User: The target is a MoaF-like domain-containing protein from Bacteroidota. The site mixes oily and aromatic side chains on strands with loops rich in charge, much of it acidic. How can an antibody Fv cover the oily parts without leaving buried charges unpaired?

Target sequence: MKKVIFIIMILTTIISCKNQNESKDELTEMEKGRPKETVSLSGKSFEYNYGDYVYEVNFKSETTLHWKCVKGNEKGREADETYSKQKLNNYTLFISWVEEDGLGVSQVINLKNNTVNTFLKIGKEIIPIAGTIHELQKLDE

Starting design: VH: EVQLVQSGAEVKKPGESLRISCKGSGYKFTRSLITWVRQMPGKGLEWMGRIDPDFGTTNYSPSFQGHVTISADKSISTAYLQWSSLKASDTAMYYCARSYYALPSALKYWGQGTLVTVSS VL: DIQMTQSPSSLSASVGDRVTITCRASQSIGNYLNWYQQKPGKAPKLLIYAASYLRSGVPSRFSGSGSGTDFTLTISSLQPEDFATYYCQQKDSSDRLTFGQGTKVEIK

Advisor: That depends on which side chain meets which patch. Every structure and binding outcome here is computed, and none is measured. Numbering runs sequentially along each chain.

User: For the first trial, is heavy-chain Y27R with K108F an upgrade over the starting design?

Advisor: Yes, a predicted upgrade, and it becomes the running best. In CDR-H1, Y27 has no steady contact, whereas R27 hydrogen-bonds to the backbone of target D101. In CDR-H3, F108 gives up lysine's salt bridge to target E125 but still rests against it. Either substitution could be responsible.

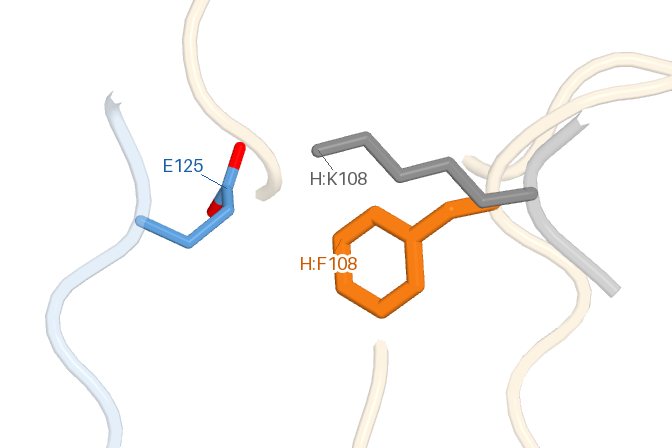
Heavy-chain K108F beside target E125, with the old side chain gray, the new one orange and the target blue. The close-ups each come from a single predicted structure, whose polar contacts are dashed; only those that persist from model to model count as bonds in the text.

User: Do heavy-chain P104T and F108R with light-chain D95N push affinity up or down?

Advisor: Down, by prediction. T104 adds a hydrogen bond to target Y53, R108 bridges to target E125, and light-chain position 95 stays peripheral. However, light-chain Y49 and S56 lose hydrogen bonds to E125, so the new polar contacts may merely displace others.

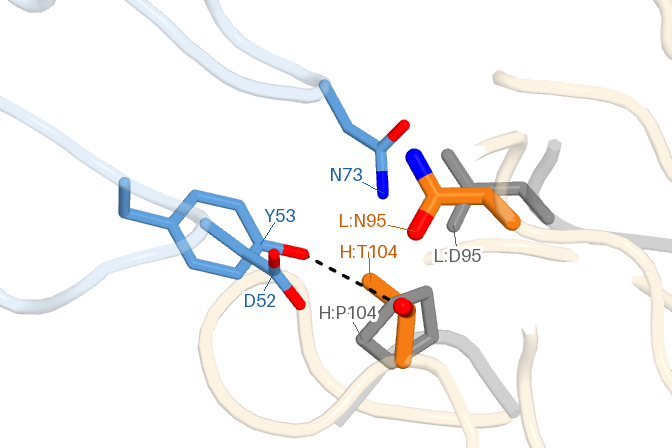
Heavy-chain P104T and light-chain D95N with target D52, Y53 and N73.

User: How does the heavy-chain L33Y, A102F and L103P variant stack up against the running best?

Advisor: Roughly level in the predictions, so it is not kept. Y33 hydrogen-bonds to target N73, and F102 lies against target Y53 and L120, all previously just grazed. P103 keeps leucine's contact with target I127. Losses elsewhere, including the heavy-chain R27 hydrogen bond, may offset the gains.

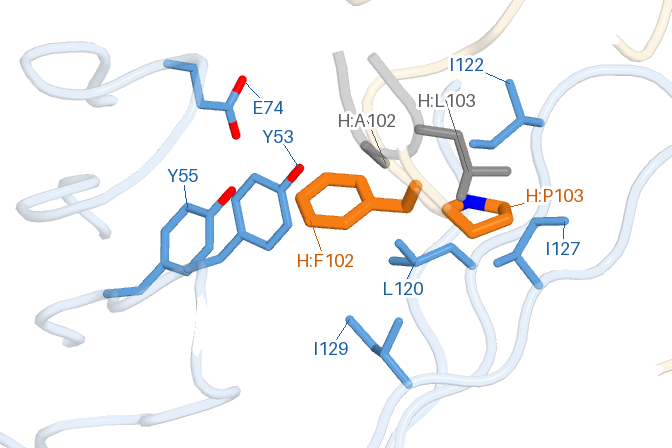
Heavy-chain A102F and L103P near target Y53, L120 and I127.

User: Claim: heavy-chain R27Y with L33F binds better than the running best. Agree or disagree?

Advisor: Disagree; it is predicted to bind worse. F33 settles against target N73, but restoring Y27 removes the hydrogen bond to target D101. That suggests arginine is useful, though phenylalanine could carry its own cost.

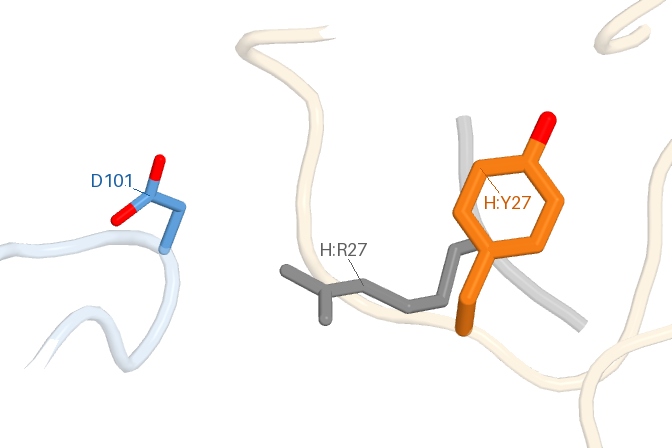
Heavy-chain R27Y beside target D101.

User: Would heavy-chain D52G, Y100F and Y101L count as affinity-maturing?

Advisor: No, they erode predicted affinity. G52 loses a faint touch on target N73, while F100 adds target I127 to its contact with I122. L101 keeps the backbone hydrogen bond to target Y53 but no longer reaches target L103. The missing ring may matter, but this trial cannot isolate it.

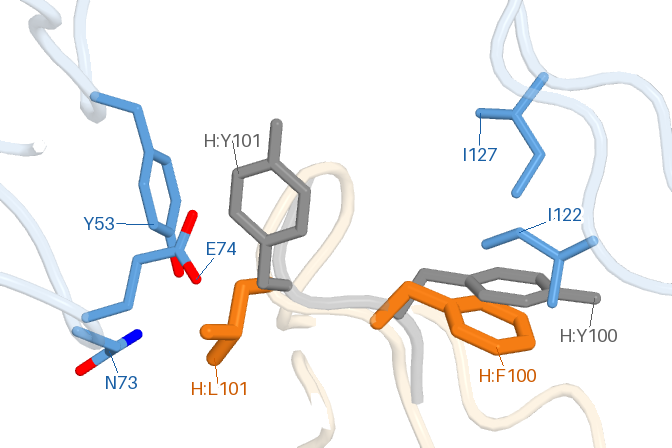
Heavy-chain Y101L and Y100F near target Y53, E74, I122 and I127, with the old binder laid onto the new pose.

User: Is heavy-chain A102W an upgrade over the running best?

Advisor: Yes, a computed upgrade, and it is carried forward. Alanine only brushes the strands. Tryptophan spreads from CDR-H3 across target Y53, L103, L120, I127 and I129, and hydrogen-bonds to target Y55. Its broad ring and NH donor appear to suit an oily patch containing a hydroxyl, and the credit belongs to this substitution alone.

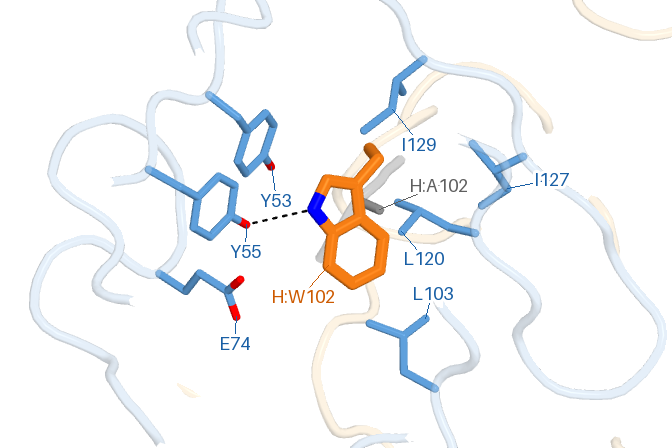
Heavy-chain A102W among target Y53, Y55, L103, L120, I127 and I129.

User: Which way does light-chain S56T push affinity?

Advisor: Neither direction, the predictions suggest, so serine stays. Both small hydroxyl side chains only skim target K124 from CDR-L2.

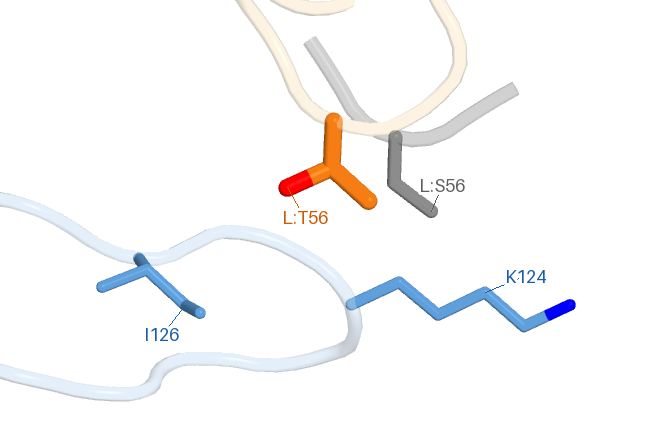
Light-chain S56T near target K124 and I126.

User: How does heavy-chain F55Y with F108L compare with the running best?

Advisor: Roughly level as modelled, and it is not adopted. In CDR-H2, F55 rests on target E74, which tyrosine only grazes. L108 preserves the contact with target E125, so an aromatic ring may be dispensable there.

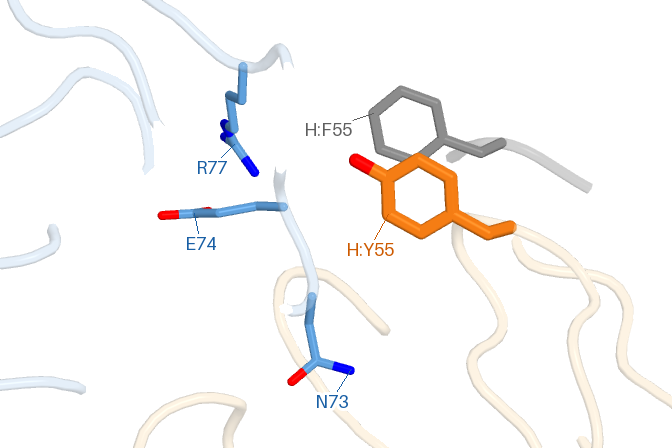
Heavy-chain F55Y near target N73, E74 and R77.

User: Claim: heavy-chain Y100H with light-chain Y53H makes a better binder. Agree or disagree?

Advisor: Disagree; modelled binding is worse. H100 still meets target I122 and I127, but light-chain H53 loses tyrosine's contact with target P128. Heavy-chain R27 also loses its bonds to target D101. The smaller, more polar histidine may cover the isoleucines poorly, though neither substitution is tested alone.

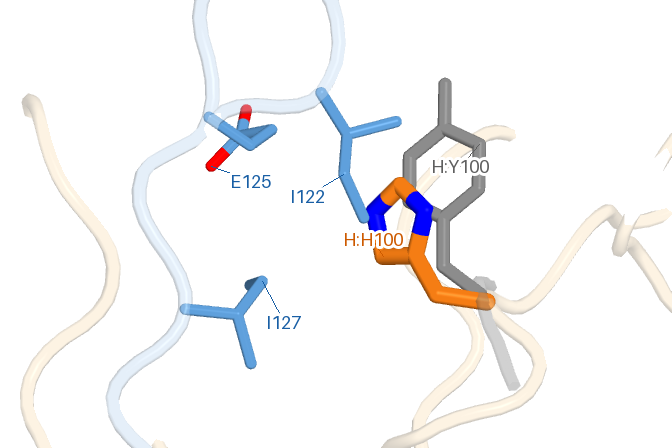
Heavy-chain Y100H with target I122, E125 and I127.

User: Would heavy-chain R31N with light-chain S56W mature affinity?

Advisor: No, predicted affinity erodes sharply. R31 in CDR-H1 forms salt bridges with target E74, E99 and D101, despite the like charge of target R77 nearby. Short, neutral asparagine manages only a hydrogen bond to D101, and heavy-chain R27 loses its hold too. Leaving that acidic cluster uncompensated is the likeliest cause, although bulky W56, now against target K124, may contribute.

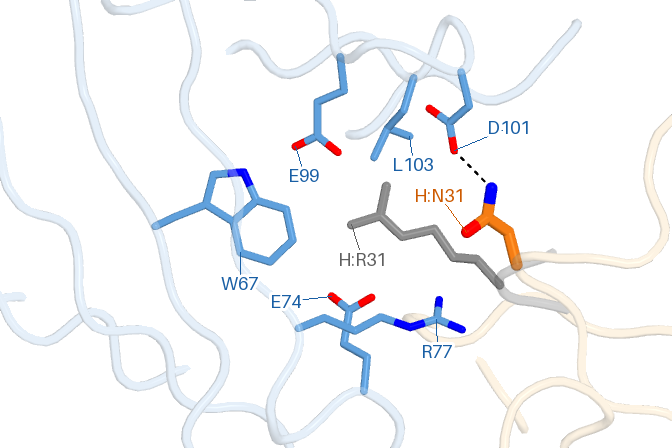
Heavy-chain R31N among target E74, R77, E99 and D101.

User: Are heavy-chain Y101G and Y109F with light-chain Y53F an upgrade?

Advisor: No, a predicted downgrade. G101 trades tyrosine's packing against target Y53, N73 and E74 for a backbone hydrogen bond to N73, and may loosen CDR-H3. F109, lacking the hydroxyl, loses both its hydrogen bond and its contact with target E125. Light-chain F53 still meets target P128, so the heavy-chain substitutions look more suspect.

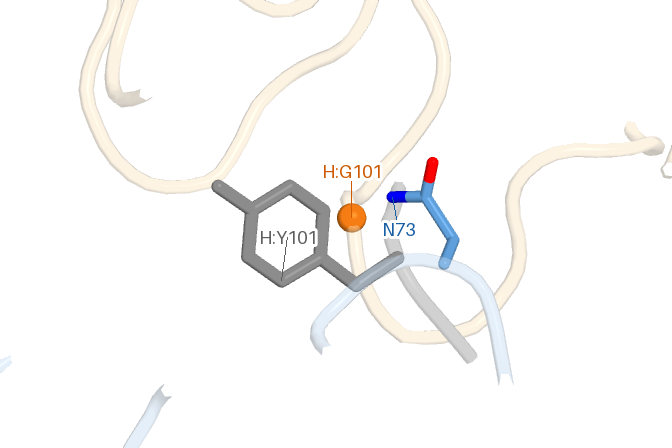
Heavy-chain Y101G beside target N73, with the old binder laid onto the new pose.

User: Does light-chain Y32K move affinity up or down?

Advisor: Neither, as computed, so the running best stands. Y32 in CDR-L1 has no steady contact at this stage, and lysine forms a salt bridge with target D52. The cost of taking water from both charges may cancel their attraction.

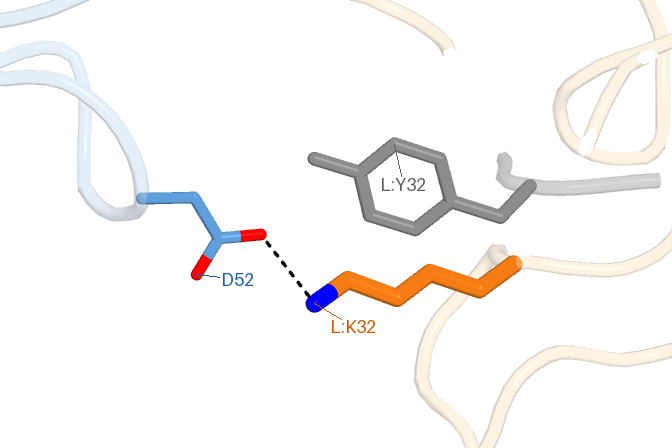
Light-chain Y32K beside target D52.

User: How does heavy-chain W102F stack up against the running best?

Advisor: Behind it in predicted binding. Phenylalanine retains target Y53, L103, L120 and I127, but loses I129 and the hydrogen bond to target Y55. Tryptophan's extra reach and donor apparently offer more than a plain aromatic ring.

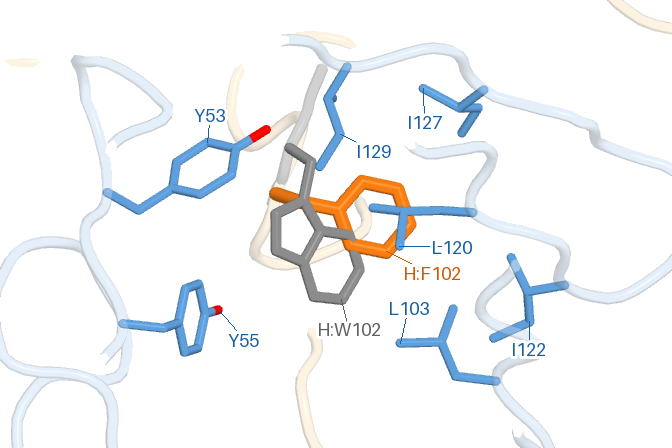
Heavy-chain W102F among target Y53, Y55, L103, L120, I127 and I129.

User: Claim: heavy-chain K28L with light-chain Y32K and Y53A beats the running best. Agree or disagree?

Advisor: Agree, it is predicted to bind better, and all three are kept. K28 has no steady partner, whereas L28 nestles against target D101, L103 and I122. Light-chain K32 bridges to target D52, and A53 gives up target P128. Since Y32K alone is level, leucine's nonpolar packing is a plausible cause, though Y53A or the combination could matter.

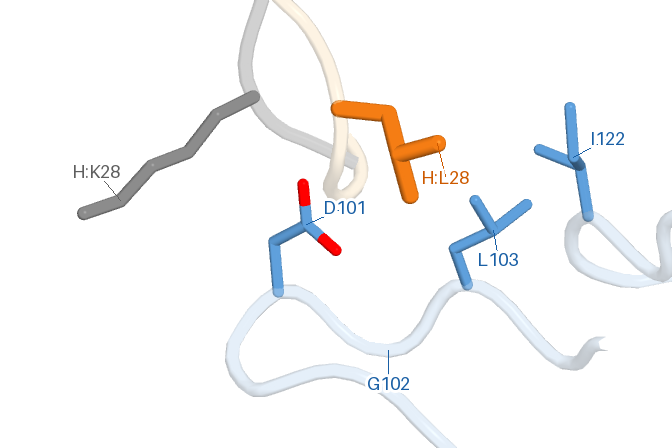
Heavy-chain K28L near target D101, L103 and I122, with the old binder laid onto the new pose.

User: Would heavy-chain Y100T with Y101W be affinity-maturing?

Advisor: No, computed affinity falls steeply. T100 still touches target I122. W101 still lies against target N73 and E74 but loses the backbone hydrogen bond to N73, and heavy-chain Y109 loses its bond to target E125. These modest changes do not fully explain so large a drop.

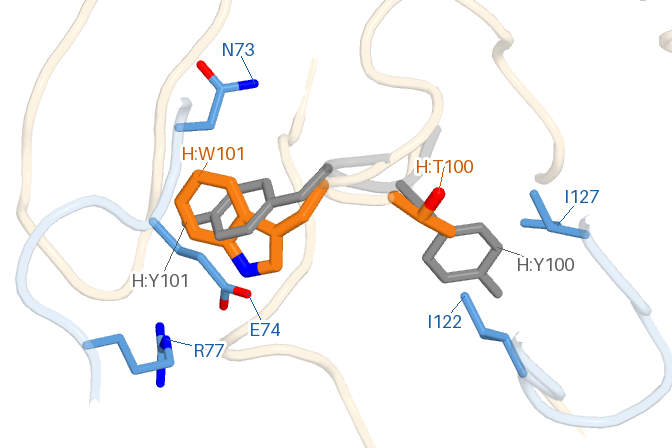
Heavy-chain Y101W and Y100T near target N73, E74 and I122.

User: Do heavy-chain L33V, D52I and F108Y send affinity up or down?

Advisor: Down, in the predictions. V33, like leucine, hardly reaches target N73, while I52 now rests on it. Y108 keeps target E125 but loses I127, and heavy-chain T30 loses a backbone hydrogen bond to target R77. No single substitution can be blamed.

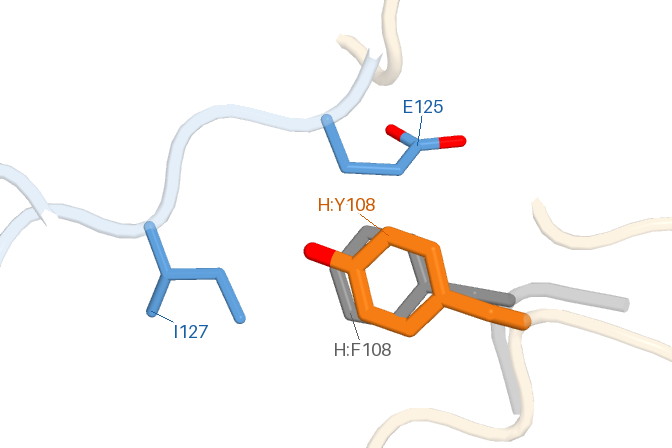
Heavy-chain F108Y with target E125 and I127.

User: Which design is best overall, and what does this target want?

Advisor: The best carries heavy-chain Y27R, K28L, A102W and K108F with light-chain Y32K and Y53A. It is predicted to bind far better than the start, with a confidently modelled interface.

Final design: VH: EVQLVQSGAEVKKPGESLRISCKGSGRLFTRSLITWVRQMPGKGLEWMGRIDPDFGTTNYSPSFQGHVTISADKSISTAYLQWSSLKASDTAMYYCARSYYWLPSALFYWGQGTLVTVSS VL: DIQMTQSPSSLSASVGDRVTITCRASQSIGNKLNWYQQKPGKAPKLLIYAASALRSGVPSRFSGSGSGTDFTLTISSLQPEDFATYYCQQKDSSDRLTFGQGTKVEIK

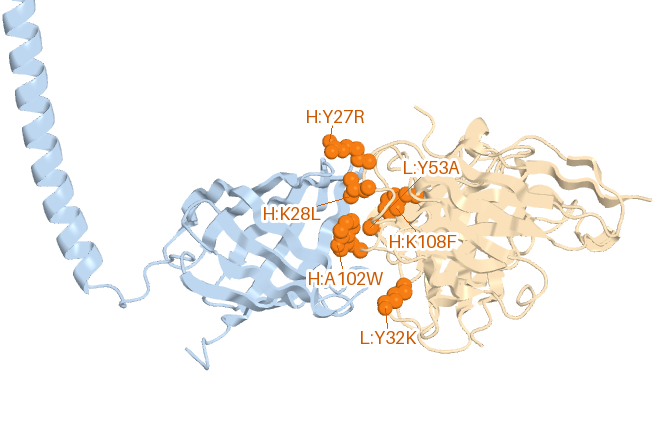
The final complex, with the target pale blue, the binder pale orange and side chains that differ from the start as orange spheres.

The predictions favor an interface carried by CDR-H3 and CDR-H1. The clearest preference is tryptophan at heavy-chain 102, covering the oily strands while bonding to target Y55. Evidence from grouped substitutions supports heavy-chain R31 at the acidic cluster, R27 beside target D101, and nonpolar L28 against target L103 and I122. It also supports tyrosines at heavy-chain 100, 101 and 109, with phenylalanine or leucine at 108.

The predictions argue against shrinking heavy-chain W102, neutralizing R31 or replacing the Y100 and Y101 pair. An added salt bridge is no assurance of gain: the one from light-chain K32, on its own, leaves predicted binding about level.